# Fitting a minibinder to bacterial single-stranded DNA-binding protein

A phenylalanine juts from a strand of bacterial single-stranded DNA-binding protein, offering a flat, oily ring amid polar neighbours. That strand, a nearby helix and the acidic tail form the site for a 77-residue helical minibinder.

Target sequence: MHAVKGTLNRVDLIGHLGADPEMRFLSSGKAVCRFNIATNRISGQNEQGQRNYETEWTQIEAWEQLAEQCNSYLHKGRKVLISGSLRTDSWTDKESGQTRYRTYVRAREVLFLDARSDQSSTPAEVGAQDTDDELPF

Starting binder: HLSPEELKALNRYKEAFAQFVKQEPKVSKKVREKVLKRLKKLKTPEEVFKYIREFFRKYEEYAVEFIPSFFKILRKQ

Backbone model:
Amino acid sequence: MHAVKGTLNRVDLIGHLGADPEMRFLSSGKAVCRFNIATNRISGQNEQGQRNYETEWTQIEAWEQLAEQCNSYLHKGRKVLISGSLRTDSWTDKESGQTRYRTYVRAREVLFLDARSDQSSTPAEVGAQDTDDELPF
Amino acid sequence: HLSPEELKALNRYKEAFAQFVKQEPKVSKKVREKVLKRLKKLKTPEEVFKYIREFFRKYEEYAVEFIPSFFKILRKQ
């Protein structure tokens, strides 16, 4: 048995979620959470000499306790730091017979970068401004 | 449809969230009763995950306090 040493596979991303995360339990009961992160890169200049930016979308996959945290803390537009490694899954598409690939970052760590001030406010009660009829179902 | 392990995980998650809203002093009686009624109607993990995420989004100013409290209950199960 050989330990894997002498290689490096590391990705660090800071970006924003494009949509709410999708969490599910596998048949084993393990939790998995998936979401996409937008990051920007410089792609040239426009006709006025201003820098152009392009958005790069990266799929993130978190497992187990980290997946549960992502589902609870994250929603569309949240800013995060992701640390993890690149993974590529492949499979044969049963309908077409073609090999399909999915490249994503398997998250090891997620830091929730939207600031939450520790300044106290004394709100009345949760539910004082009730709009619960807008909950999804 | 759900495997036994999936169903167990779903029930554990629903029970922990129900217990969280029952014991959290800052959740009003009105909100608690609504959450508990709604949780009984949710059948799939997807519905449960979405509902819980939307709850914490709606009460985002409490999330720093509420989410750890929910996880403390969840981890005991």

All structures and binding outcomes here are computed, not measured. Target residues are labelled as such, and all others belong to the binder.

## Design 1

Problem: Relative to the starting binder, would p.Arg53Thr + p.Arg57Gln be expected to raise or lower binding?

Solution: Lower it sharply, most likely. Both helix 3 arginines form salt bridges with target Asp20, and Arg53 also hydrogen-bonds to target Pro21 and Asn71. The variant has no reliable pose, probably because its shorter, neutral side chains lack the reach and charge.

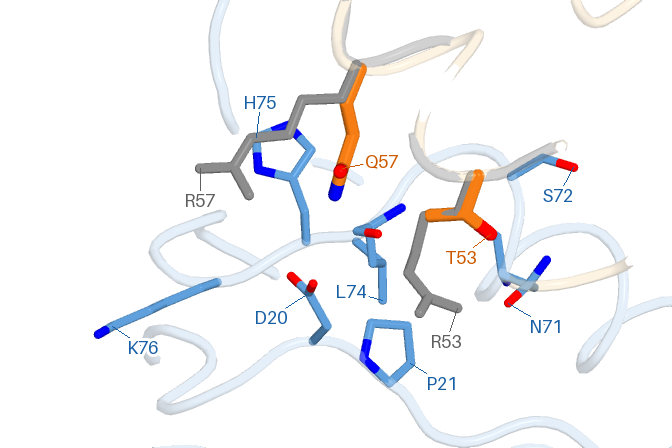
p.Arg53Thr + p.Arg57Gln overlaid on the earlier pose near target Asp20, Pro21 and Asn71, with old side chains gray, new ones orange and target residues blue. These views use one predicted model apiece and draw its polar contacts as dashes; the discussion ignores those that don't recur across predictions.

## Design 2

Problem: Does p.Glu5Gly make this a better binder?

Solution: Yes, the prediction says it does. Glu5 in helix 1 rests against target Ser28, whereas glycine only grazes that loop. Removing the side chain may let the helix settle, since Arg12 and Tyr13 gain polar bonds to target Glu68, although Arg53 loses its salt bridge. The substitution is carried forward.

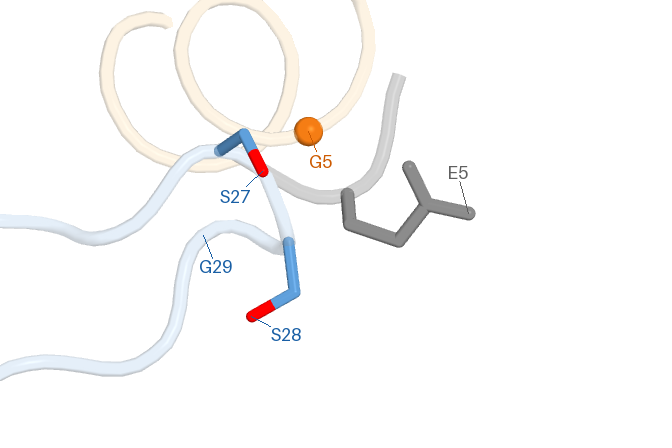
p.Glu5Gly beside target Ser27, Ser28 and Gly29.

## Design 3

Problem: How should p.Val27Ile + p.Pro68Leu rank against the best design so far?

Solution: Far below it in predicted binding. Val27, in a loop, has no lasting target contact, and Pro68 in helix 4 only brushes target Tyr73. Such sparse contacts do not explain why the variant cannot be placed reliably.

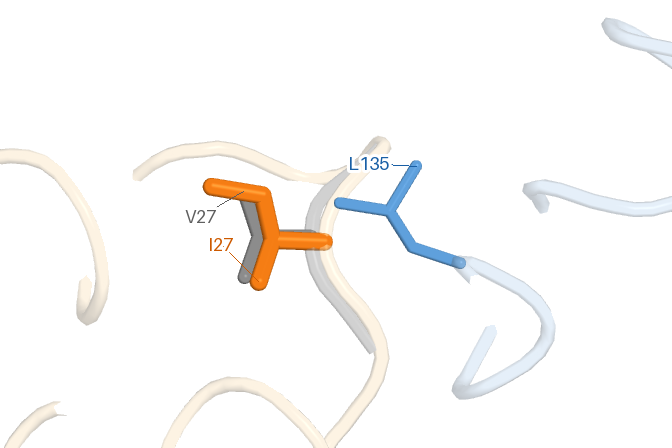
p.Val27Ile overlaid on the earlier pose near target Leu135.

## Design 4

Problem: Will p.Arg53Leu + p.Phe71Lys let the binder engage the target more strongly?

Solution: No, far less strongly, as modelled, and no convincing pose emerges. Leucine cannot reproduce Arg53's hydrogen bonds to target Pro21 and Asn71. Lysine replaces a ring lying across target Glu68, Gln69 and Ser72 with a flexible, charged chain. Either loss could be responsible.

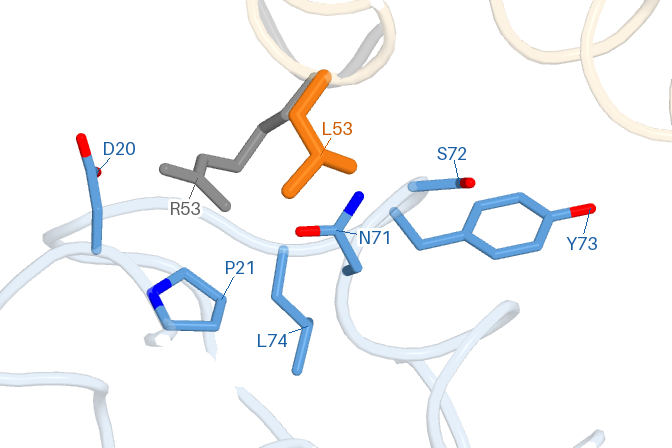
p.Arg53Leu overlaid on the earlier pose near target Pro21 and Asn71.

## Design 5

Problem: Would p.Glu6Trp + p.Arg53Thr be expected to raise or lower binding?

Solution: Lower it greatly, by prediction, leaving the pose uncertain. Tryptophan adds bulk where Glu6 meets target Leu26 and Ser27, and threonine looks too short to reach Arg53's partners. Every Arg53 replacement so far fares badly, but each has a second substitution alongside it.

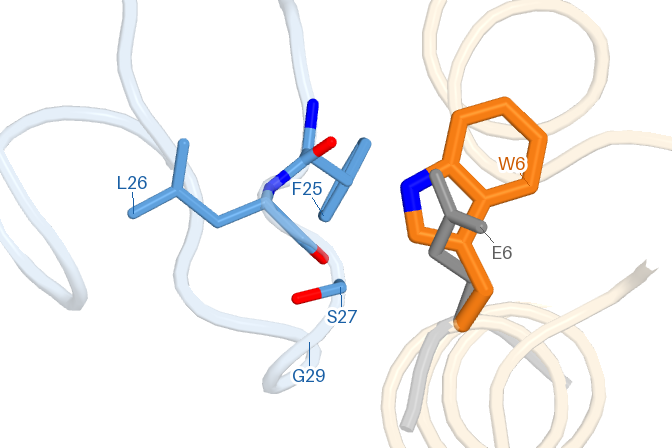
p.Glu6Trp overlaid on the earlier pose near target Leu26 and Ser27.

## Design 6

Problem: Does p.Leu74Pro make this a better binder?

Solution: No, it is predicted to be much worse, with no dependable pose. Leu74 only skims target Glu68, so little direct contact is at stake. More likely, proline disturbs helix 4 beside the interface residues Phe71 and Arg75, because it cannot donate a backbone hydrogen bond.

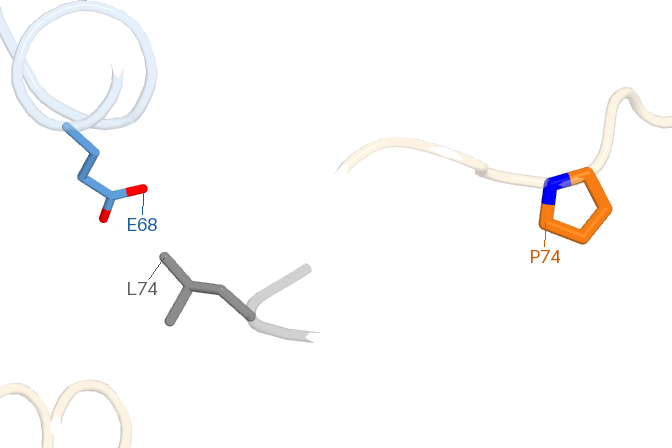
p.Leu74Pro overlaid on the earlier pose near target Glu68.

## Design 7

Problem: Where should p.Glu60Leu rank against the best design so far?

Solution: Far below it in computed binding. Glu60, at the start of helix 4, forms a salt bridge with target Arg78, while leucine finds no stable partner. New contacts elsewhere, including some with the target's tail, apparently cannot make up for the lost charge pair.

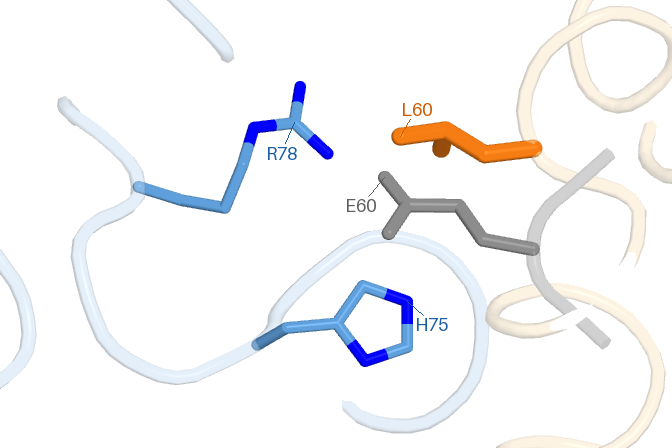
p.Glu60Leu beside target His75 and Arg78.

## Design 8

Problem: Will p.Arg57Glu + p.Pro68Val let the binder engage more strongly?

Solution: No, predicted binding is far weaker and the pose is unresolved. Arg57 pairs with target Asp20 and leans on target His75, so glutamate probably turns attraction into repulsion. Replacing Pro68, which lightly touches target Tyr73, may also contribute.

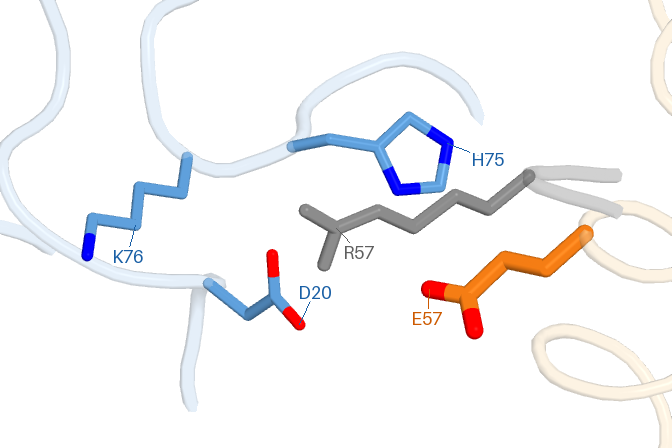
p.Arg57Glu beside target Asp20 and His75.

## Design 9

Problem: Would p.Ile67Tyr be expected to raise or lower binding?

Solution: Lower it, according to the prediction. Both side chains reach from helix 4 to target Ser72 and Tyr73, so the contacts alone do not explain the drop. The larger ring may fit less comfortably against the target helix.

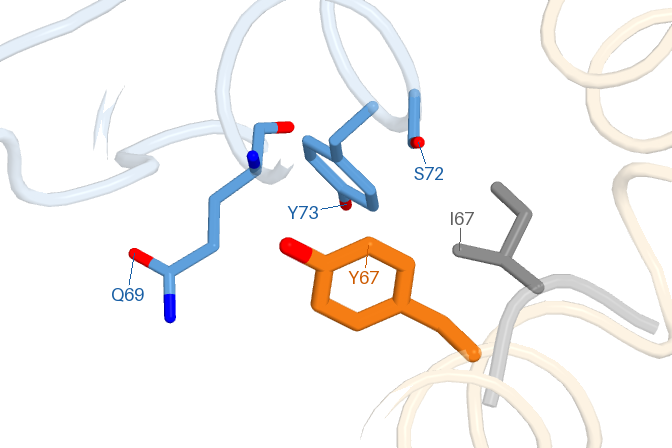
p.Ile67Tyr beside target Gln69, Ser72 and Tyr73.

## Design 10

Problem: Does p.Lys26Tyr + p.Ser28Trp make this a better binder?

Solution: No, a far worse one, as modelled. Neither original loop residue holds the target consistently here. Tryptophan now lies against target Val126 and tyrosine grazes target Ala124 and Glu125, but Arg53 loses its packing against target Pro21. Extra bulk by the tail may compromise the fit elsewhere.

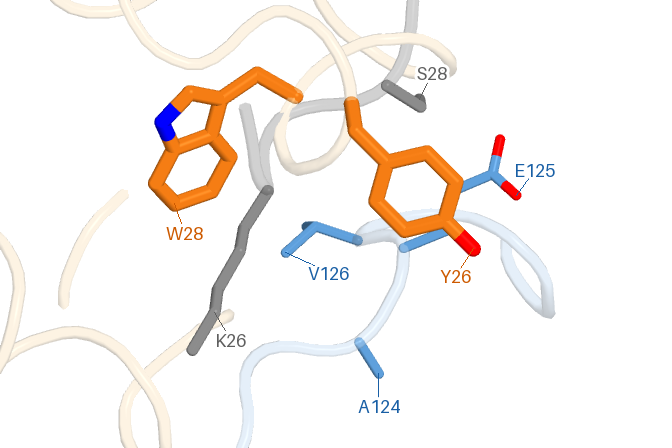
p.Lys26Tyr + p.Ser28Trp near target Ala124, Glu125 and Val126, with the old binder overlaid on the new pose.

## Design 11

Problem: How should p.Ile67Thr rank against the best design so far?

Solution: About level in predicted binding. Threonine keeps isoleucine's contact with target Tyr73 but gives up target Ser72. A compact, branched side chain seems sufficient here, even a polar one. The best design so far retains Ile67.

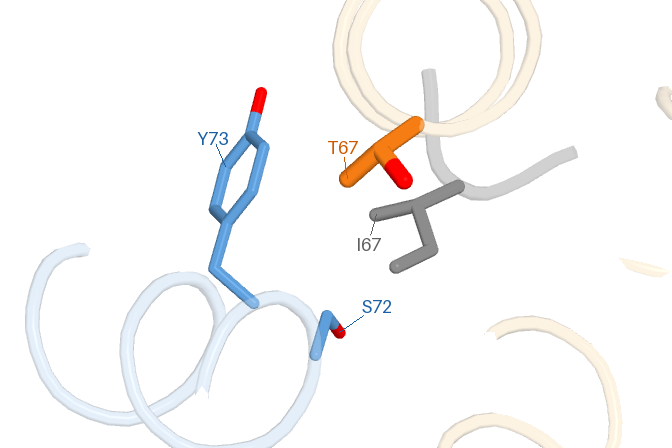
p.Ile67Thr beside target Ser72 and Tyr73.

## Design 12

Problem: Will p.Phe70Gln let the binder engage more strongly?

Solution: No, about as strongly, by prediction. Phe70 in helix 4 only brushes target Ser72, and glutamine touches target Gln69, Val110 and Leu111 just as lightly. The pose shifts, with helix 1 gaining contacts at target Met23 and Phe25 and losing some at target Ser27 and Glu68. These may cancel out, and Phe70 stays.

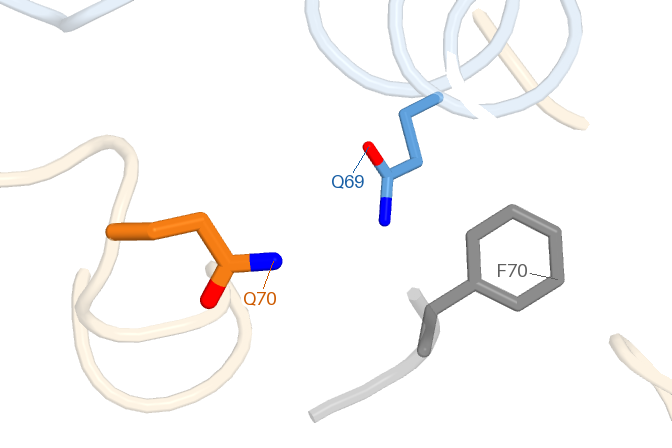
p.Phe70Gln near target Gln69, with the old binder overlaid on the new pose.

## Design 13

Problem: Would p.Glu46Thr + p.Ile67Tyr be expected to raise or lower binding?

Solution: Lower it steeply, as computed, with no trustworthy pose. Glu46 in helix 3 lies along target Arg24 and Phe25 and hydrogen-bonds to the latter's backbone, which threonine may not reach. Tyr67 alone causes a smaller drop, suggesting that losing Glu46 adds to the damage.

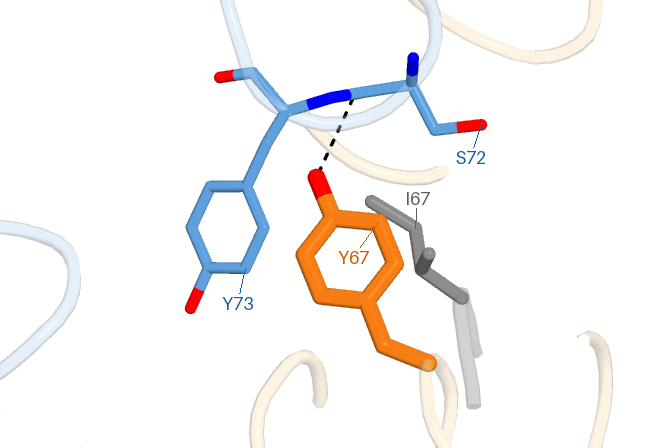
p.Ile67Tyr beside target Ser72 and Tyr73.

## Design 14

Problem: Does p.Glu46Phe make this a better binder?

Solution: No, it is predicted to be far worse. Phenylalanine loses Glu46's hold on target Arg24 and Phe25, while Arg12 and Tyr13 lose their bonds to target Glu68. As with threonine, the result suggests that this strand edge suits a long hydrogen-bond acceptor.

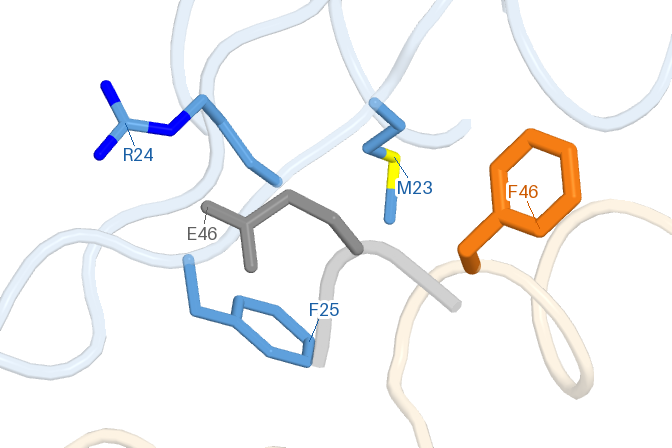
p.Glu46Phe beside target Met23, Arg24 and Phe25.

## Design 15

Problem: Where should p.Val64Pro rank against the best design so far?

Solution: Above it in predicted binding. Neither residue makes lasting contact with the target, so the effect looks indirect. The pose shifts, bringing Glu6 and Leu10 onto target Phe25 and Tyr13 onto target Met23, at the cost of polar bonds to target Glu68. Proline may help shape the early part of helix 4, and it is carried forward.

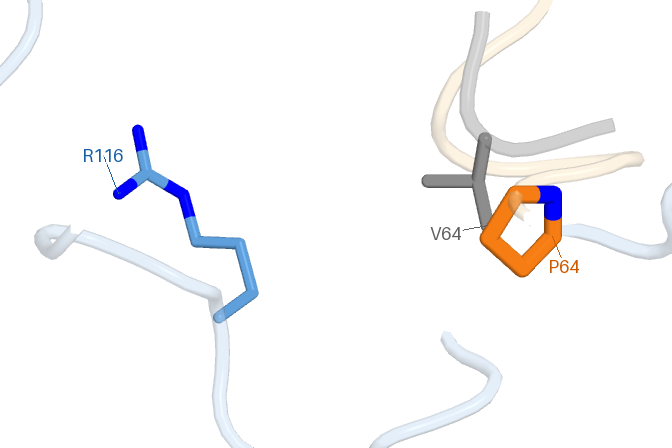
p.Val64Pro with target Arg116.

## Design 16

Problem: Will p.Glu15Lys + p.Phe49Met let the binder engage more strongly?

Solution: Yes, more strongly, as modelled. Phe49 in helix 3 covers target Met23, Arg24 and Phe25. Methionine gives up target Arg24 but adds packing against target Glu68 and Asn71, perhaps because a flexible chain fits better between strand and helix. Gly5 gains a backbone hydrogen bond with target Ser27, and Arg12 and Tyr13 regain their bonds to target Glu68.

Position 15 in helix 1 has no steady partner either way, though lysine could complement the target's acidic patches. The credit cannot be divided, and both substitutions are kept.

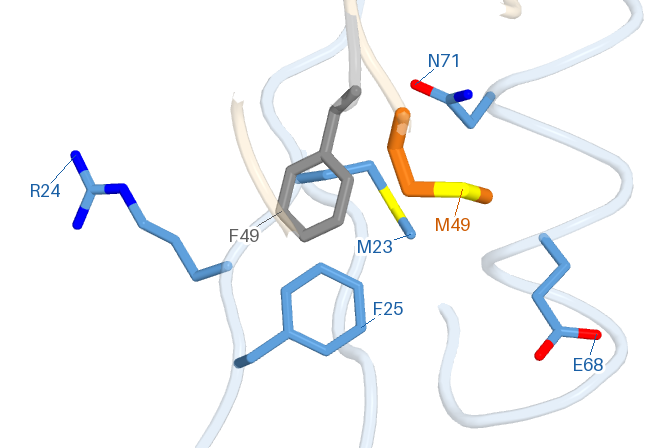
p.Phe49Met among target Met23, Phe25, Glu68 and Asn71.

## Design 17

Problem: Would p.Gly5Glu be expected to raise or lower binding?

Solution: Lower it, the prediction says. The restored glutamate rests against target Ser28 in place of glycine's backbone bond with target Ser27, and Lys34 and Lys58 lose contacts with the target's tail. A side chain here plausibly holds the two backbones apart.

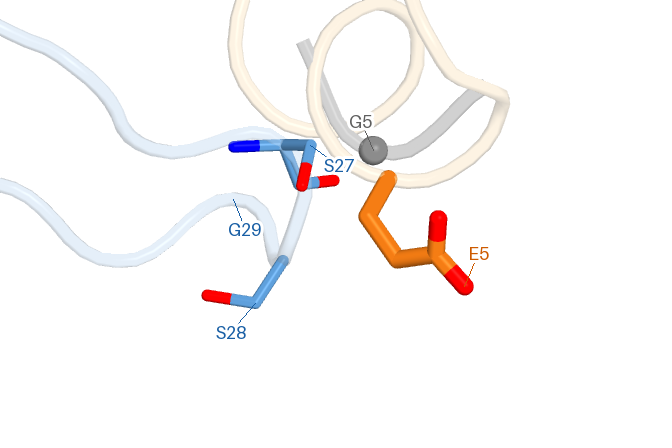
p.Gly5Glu beside target Ser27, Ser28 and Gly29.

## Design 18

Problem: Does p.Gly5Thr + p.Leu74Tyr make this a better binder?

Solution: No, computed binding is far worse, and no clear pose emerges. Threonine may crowd the spot where Gly5 meets target Ser27, while tyrosine adds bulk where Leu74 grazes target Glu68. Their effects cannot be separated.

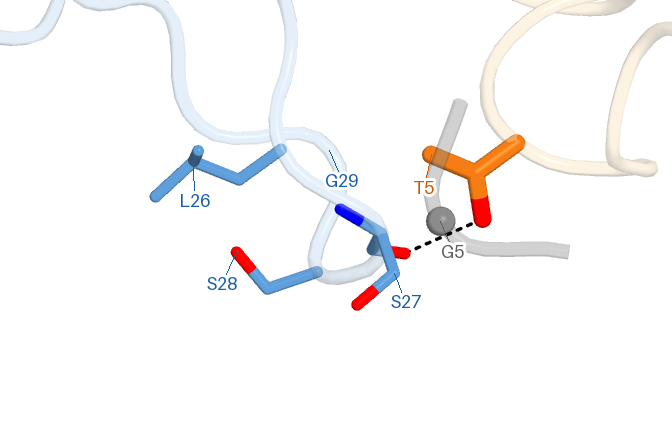
p.Gly5Thr beside target Leu26, Ser27 and Ser28.

## What this target wants from a binder

The overall best is design 16, carrying p.Glu5Gly + p.Glu15Lys + p.Phe49Met + p.Val64Pro. Its predicted binding is far better than the starting binder's, and its interface is modelled with confidence.

Final binder: HLSPGELKALNRYKKAFAQFVKQEPKVSKKVREKVLKRLKKLKTPEEVMKYIREFFRKYEEYAPEFIPSFFKILRKQ

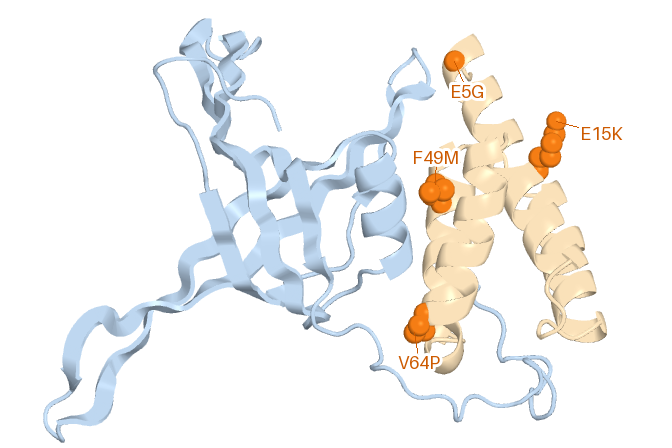
The final complex, with the target pale blue, the binder pale orange and side chains that differ from the start as orange spheres.

The predictions favor long polar side chains with specific partners: Glu46 at the backbone of target Phe25, Arg53 at target Pro21 and Asn71, Arg57 at target Asp20, and Glu60 at target Arg78. Single substitutions support both glutamates, whereas the case for the arginines rests on paired changes.

They also favor a close fit, with glycine at position 5 against the target loop and a compact side chain at 67 against target Tyr73. The best model has flexible Met49 between the target's strand and helix, aromatic Tyr13 and Phe71 beside target Glu68, and Tyr59 and Tyr62 along the target's tail. Pro64 appears to help indirectly.

The predictions argue against removing or reversing the paired charges, placing proline at 74, and adding bulk at 5, at 67, or at 26 and 28 together.